The target is an acyltransferase, or possibly one domain of it, from a bacterium of the Terrabacteria group. The site addressed here is built from loops that present aromatic, aliphatic and charged side chains.

Target sequence: MSEAIISNLAADPDAIVVGQNSHIRGQLLTYGHGGQITIGDWCYVGARSELWSMESISIGDRVLIAHDVNIHDGTAHSRVAAERHRHFRHIVERGHPTTAKQLPGVFSSAIVIEDDVWISFGVTILKGVTIGQGSIIAAGSVVTKDVPPQTLYRCQISPILTPLSAVLQPGQLT

Starting binder, a helical miniprotein of 66 residues: SEEEEAILELLAAFAYELKEVRREESGEKGESIAAQLEENMDRIKDRLREAFGFTDEELEEVVRSV

At the outset, the binder's first helix runs from target Arg154 past Trp118 to Tyr44 and Arg25, while its second helix lies against target His23, Tyr44, Leu64 and Trp118. All structures and changes in binding reported here are predicted, and none is measured. Each design adds substitutions to the best sequence so far, called the working design.

The first design is p.Glu17His/p.Leu37Met/p.Asn40Trp. On helix 1, binder Glu17 forms a salt bridge with target Arg25 and hydrogen bonds to Tyr44 and the Ala47 backbone; on helix 2, Leu37 and Asn40 touch target Tyr44 and Leu64, respectively. In predicted binding, the variant is severely impaired. It cannot be placed reliably on the target. Losing the carboxylate is a plausible cause, although the bulky tryptophan may also interfere.

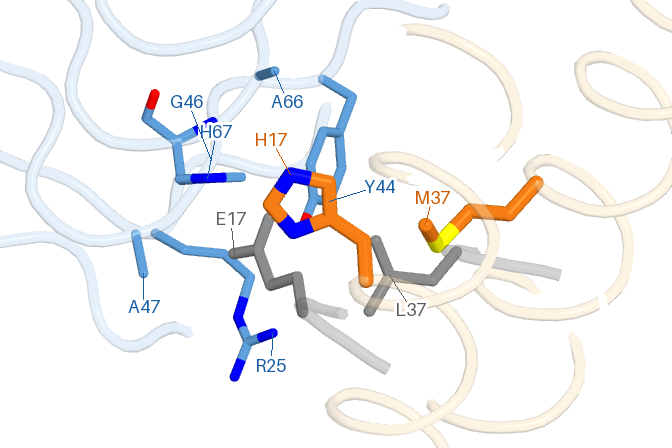
Binder p.Glu17His/p.Leu37Met near target Arg25, Tyr44 and Ala47, with old side chains gray, new ones orange and target residues blue. These views use one predicted model apiece and draw its polar contacts as dashes; some don't hold up in repeat predictions, and the text doesn't count them.

The design p.Glu3Leu/p.Glu9Leu/p.Glu17Leu removes three acids from helix 1. Binder Glu3 grazes target Leu152, Glu9 skims target Ser120, Phe121 and Ala139, and Glu17 holds the polar network just described. This variant is modelled as a much weaker binder than the working design. No dependable binding mode emerges, perhaps because leucine at binder position 17 can neither pair with arginine nor accept side-chain hydrogen bonds.

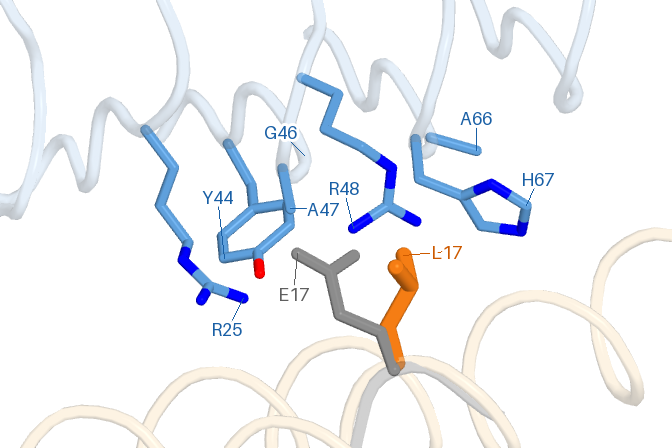
Binder p.Glu17Leu, overlaid on the earlier pose, beside target Arg25, Tyr44 and Arg48.

In p.Leu10Tyr/p.Ala13His/p.Gln36Leu, the original Leu10 rests on target Trp118 and Ser120, Ala13 on target Phe121, and Gln36 on target His23. Placed in the working design, these substitutions shift predicted binding very unfavorably. The complex is too uncertain to assign contacts, though the larger rings on helix 1 could hinder its approach.

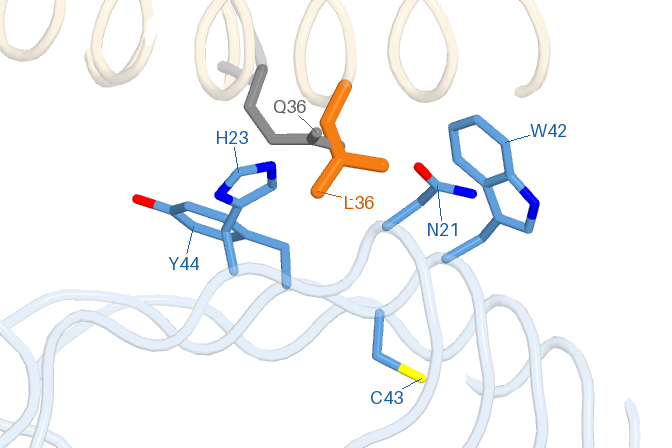
Binder p.Gln36Leu among target His23, Trp42 and Tyr44.

The design p.Ala6Pro/p.Leu10Tyr/p.Glu25Asp again replaces binder Leu10, along with Ala6, which lightly touches target Ala138 and Leu152, and loop residue Glu25, which has no stable partner. Its computed affinity decreases sharply, and its placement is again unresolved. Proline probably disturbs helix 1, and the recurring tyrosine is also suspect, but neither is tested alone.

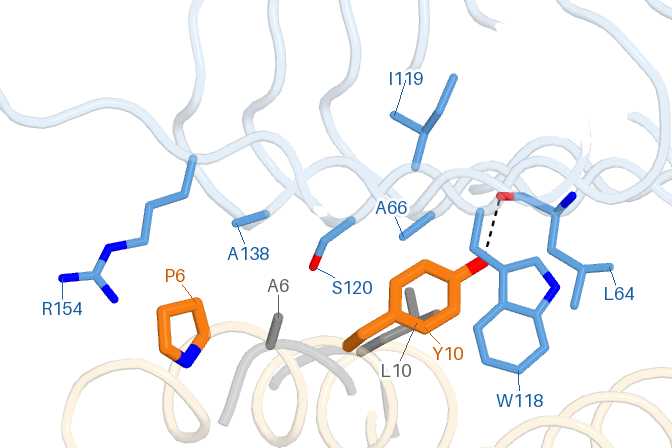
Binder p.Ala6Pro/p.Leu10Tyr facing target Trp118, Ser120 and Ala138.

In p.Ile7Leu/p.Lys29Ser/p.Ile33Leu, binder Ile7 initially contacts target Ile136, Lys29 pairs with target Glu3, and Ile33 meets target His23. Binding-wise, the variant is predicted to be impaired. Leu7 adds target Trp118, Leu33 adds target Arg25 and Tyr44, and binder Arg43 engages target Asp116 and Trp118, but Ser29 cannot keep the salt bridge. That loss may outweigh the added contacts.

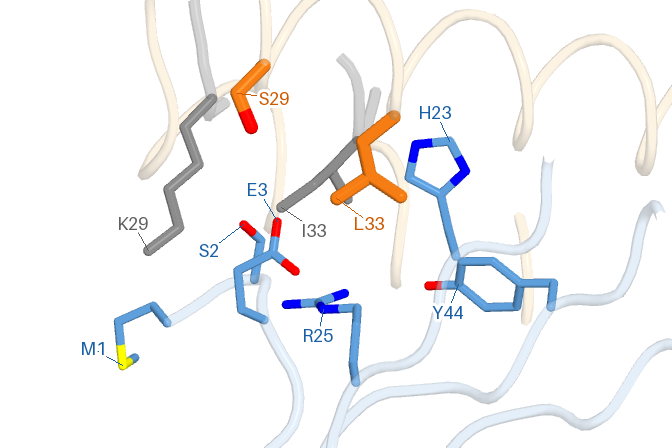
Binder p.Lys29Ser/p.Ile33Leu near target Glu3, His23, Arg25 and Tyr44.

The design p.Glu39Met/p.Arg43Trp changes two charged helix 2 residues that only brush target Trp42 and, for Arg43, also Trp118. The variant is expected to be a stronger binder than the working design, and replaces it. Met39 now lies against target Trp42, and Trp43 against target Arg62 and Leu64, although binder Phe14 loses target Ile65. Large nonpolar side chains seem to cover this patch better, but the credit belongs to the pair.

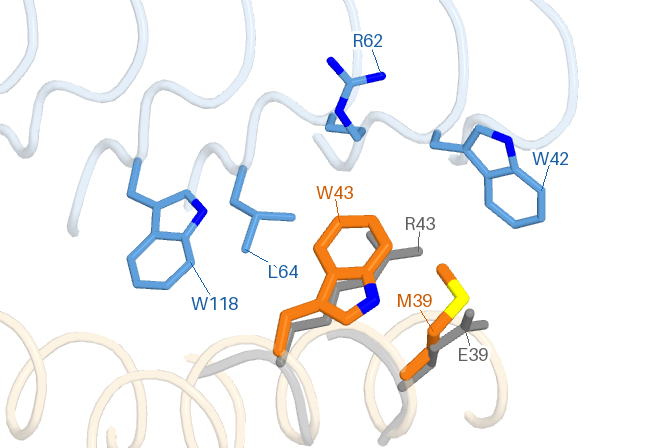
Binder p.Glu39Met/p.Arg43Trp with target Trp42, Arg62, Leu64 and Trp118.

In p.Glu2Asp/p.Gln36Phe/p.Asn40Ala, binder Glu2 starts in a salt bridge with target Arg154, Gln36 hydrogen bonds to target His23, and Asn40 touches target Leu64. These substitutions shift modelled binding favorably and are carried forward. Asp2 and Ala40 keep their predecessors' partners, while Phe36 spreads across target His23, Trp42, Cys43, Tyr44 and Leu64. Filling this aromatic-rich patch, perhaps helped by the small alanine a turn away, likely repays the loss of the hydrogen bond and of a salt bridge from binder Glu20 to target Arg48.

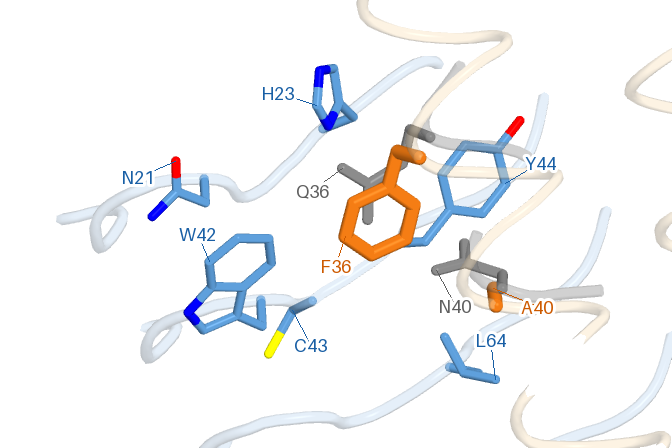
Binder p.Gln36Phe/p.Asn40Ala among target His23, Trp42, Tyr44 and Leu64.

The design p.Phe14Val/p.Glu17Asp/p.Glu24Asp shortens three helix 1 side chains. Phe14 covers target Tyr44, Leu64 and Ala66, Glu17 pairs with target Arg25, and Glu24 hydrogen bonds to the target Met1 backbone. Predicted affinity decreases. Val14 and Asp24 make no lasting contact, and Asp17 hydrogen bonds to target Tyr44 and His67 but loses Arg25, suggesting that reach matters as well as charge.

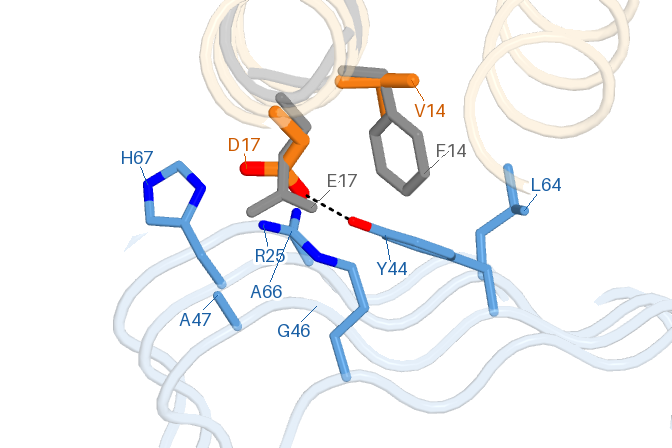
Binder p.Phe14Val/p.Glu17Asp opposite target Arg25, Tyr44, Leu64 and His67.

In p.Ala6Leu/p.Val21Glu, both original helix 1 residues make glancing contacts, Ala6 with target Ala138 and Leu152 and Val21 with target Arg25. Computed binding is greatly impaired. Glu21 gains a salt bridge to target Arg25 and a hydrogen bond to Tyr44, while Leu6 meets target Arg154, which binder Asp2 releases. The leucine may displace that ion pair, and the new acid may crowd binder Glu17.

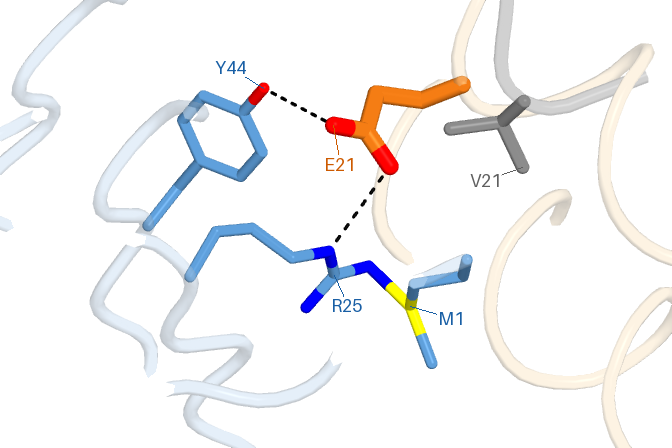
Binder p.Val21Glu beside target Met1, Arg25 and Tyr44.

The design p.Val21Leu/p.Phe36Lys alters the same valine and the phenylalanine seated in the target's patch around Trp42. It is predicted to bind far more weakly than the working design. The binder shifts, Leu21 meets target His23, and Lys36 retains only target Trp42 and Leu64. Binder Phe14 also loses target Tyr44 and Ala66, and Glu17 its salt bridge, so the ring at position 36 may help position the whole binder.

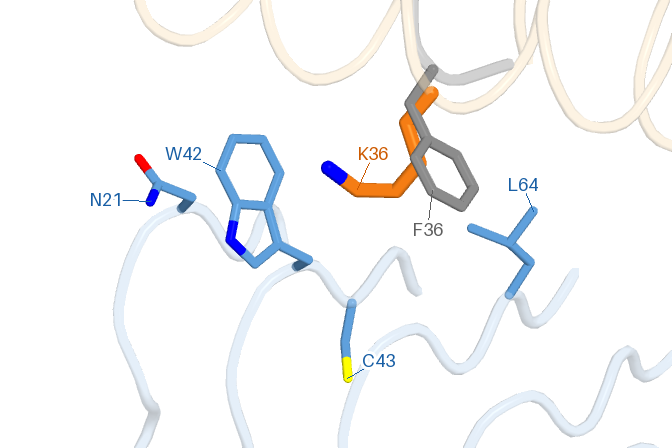
Binder p.Phe36Lys near target Trp42, Cys43 and Leu64, with the old binder overlaid on the new pose.

In p.Glu24Met/p.Ala40Phe/p.Ile44Trp, binder Glu24 initially touches target Met1, Ala40 touches target Leu64, and Ile44 spans target Leu64 and Trp118. Together the substitutions cause a large unfavorable shift in modelled binding. Met24 disengages, Phe40 adds target Arg62, and Trp44 trades target Leu64 for Ile136. The binder moves and its Asp2 parts from target Arg154, suggesting too much bulk beneath helix 2.

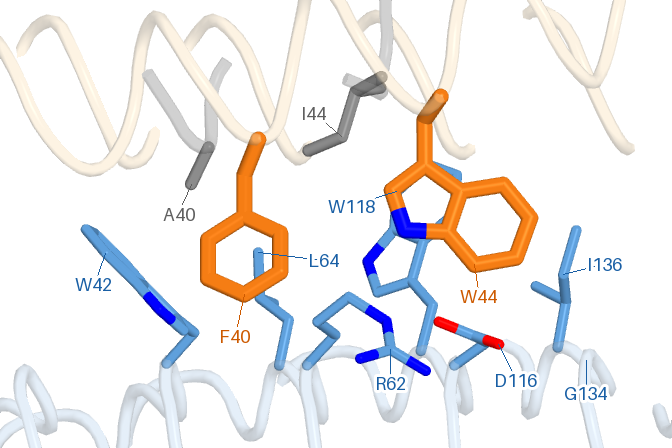
Binder p.Ala40Phe/p.Ile44Trp over target Arg62, Leu64, Trp118 and Ile136.

The design p.Glu25Ser/p.Lys29Glu/p.Trp43Arg replaces binder Glu25, now against target Met1, Lys29, now only loosely near target Glu3, and Trp43, on target Arg62 and Leu64. Predicted affinity is roughly maintained, and the working design stays. Ser25 hydrogen bonds to target Glu3, Glu29 to the target Ser2 backbone, and Arg43 pairs with target Asp116. Either these polar contacts compensate for the tryptophan, or it contributes little.

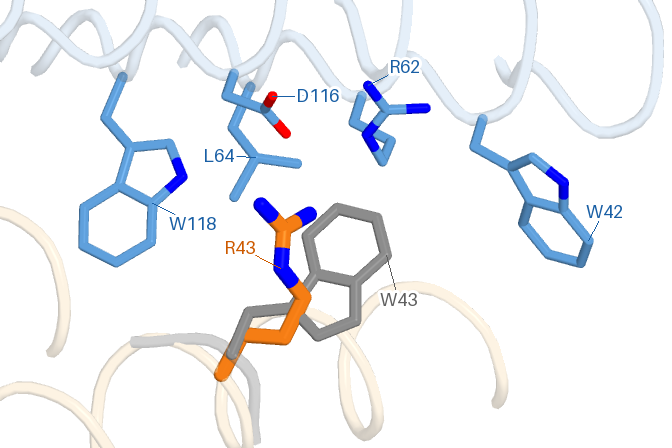
Binder p.Trp43Arg with target Arg62, Leu64 and Asp116.

In p.Glu3Val/p.Ile7Leu/p.Ile44Asn, binder Glu3 starts at the edge of target Leu152, Ile7 on target Ile136, and Ile44 on target Leu64 and Trp118. Binding is expected to be heavily impaired. Val3 settles against target Leu152 and Leu7 adds target Trp118, but Asn44 loses target Leu64. A polar amide probably suits this hydrophobic surface poorly, although Leu7, present in an earlier weaker design, may share responsibility.

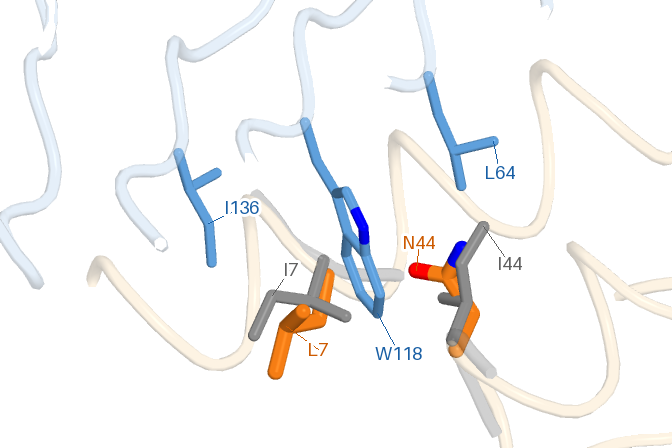
Binder p.Ile7Leu/p.Ile44Asn around target Leu64, Trp118 and Ile136.

The design p.Glu17Leu/p.Ile33Leu exchanges the glutamate bonded to target Arg25 and Tyr44 and the isoleucine on target His23. The variant is computed to be a far weaker binder than the working design. No trustworthy arrangement is found. Because an earlier design with Leu33 keeps its place on the target, the missing carboxylate is the likelier cause.

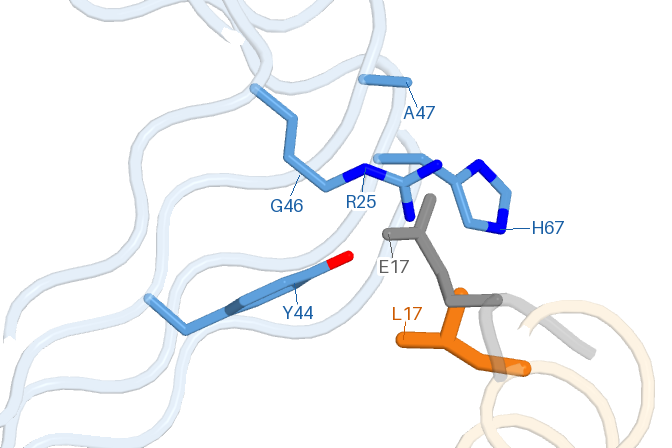
Binder p.Glu17Leu near target Arg25, Tyr44 and His67.

In p.Leu10Ile/p.Glu20Asp/p.Val62Thr, binder Leu10 lies on target Trp118 and Ser120, whereas Glu20 and helix 3 residue Val62 lack persistent partners. The substitutions shift predicted binding favorably and enter the working design. Ile10 adds target Ile136, Asp20 pairs with target Arg25, and Thr62 remains uninvolved. Binder Glu3 takes over target Arg154 from Asp2, and Ile7 moves from target Ile136 to Leu152. Better hydrophobic fit and the added ion pair may both contribute.

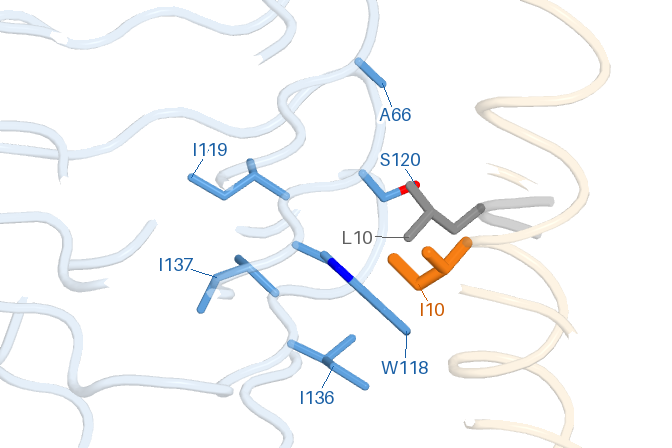
Binder p.Leu10Ile against target Trp118, Ser120 and Ile136.

The design p.Ala13Gln/p.Glu17Thr/p.Phe52Trp changes binder Ala13, which skirts target residues including His67 and Phe121, Glu17, now bonded to target Arg25, Tyr44 and His67, and Phe52, on target Ile136. Modelled affinity decreases steeply. Gln13 rests on target His67 and Phe121 and Trp52 adds target Leu152, but Thr17 scarcely reaches the target and binder Asp20 loses its salt bridge. The added contacts apparently cannot replace the polar network.

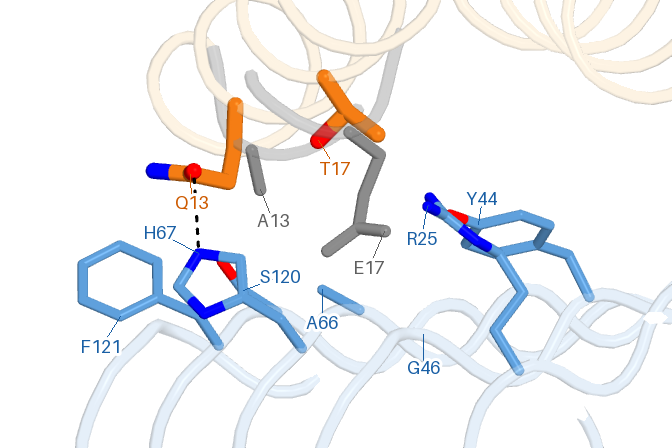
Binder p.Ala13Gln/p.Glu17Thr with target Arg25, Tyr44, His67 and Phe121.

The best design overall combines p.Glu39Met/p.Arg43Trp, p.Glu2Asp/p.Gln36Phe/p.Asn40Ala and p.Leu10Ile/p.Glu20Asp/p.Val62Thr. It is predicted to bind far better than the starting binder, with a confidently modelled interface.

Final sequence: SDEEEAILEILAAFAYELKDVRREESGEKGESIAAFLEMAMDWIKDRLREAFGFTDEELEETVRSV

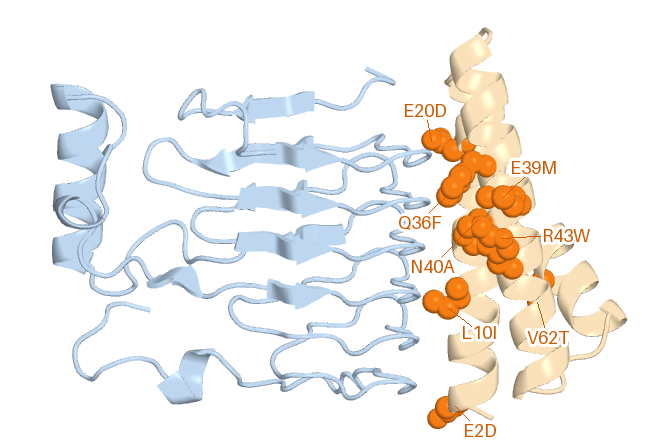
The whole final complex, with the target pale blue, the binder pale orange and side chains that differ from the start as orange spheres.

The predictions favor a polar anchor beside a broad hydrophobic face. The anchor is glutamate at binder position 17, long enough to join target Arg25, Tyr44 and His67, with Asp20 also pairing with that arginine. Every design replacing this glutamate fares worse, although none changes it alone. An acid near the binder's amino terminus meets target Arg154.

On the hydrophobic face, the predictions favor phenylalanine at binder position 36 for the patch around target His23, Trp42 and Tyr44, and at position 14 for target Tyr44, Leu64 and Ala66. Isoleucines at binder positions 7, 10 and 44 cover the strip from target Leu152 through Ile136 and Trp118 to Leu64. Binder Met39 and a small Ala40 complete the face, while position 43 appears to tolerate tryptophan or arginine, depending on the accompanying substitutions.

The predictions disfavor combinations that shorten binder position 14 or 17, put lysine at 36 or asparagine at 44, add bulk at 6, 10 or 13, crowd 40 and 44 with rings, or introduce proline into helix 1. Extra contacts seldom appear to help when they come at the expense of the polar anchor or the seating of the helices.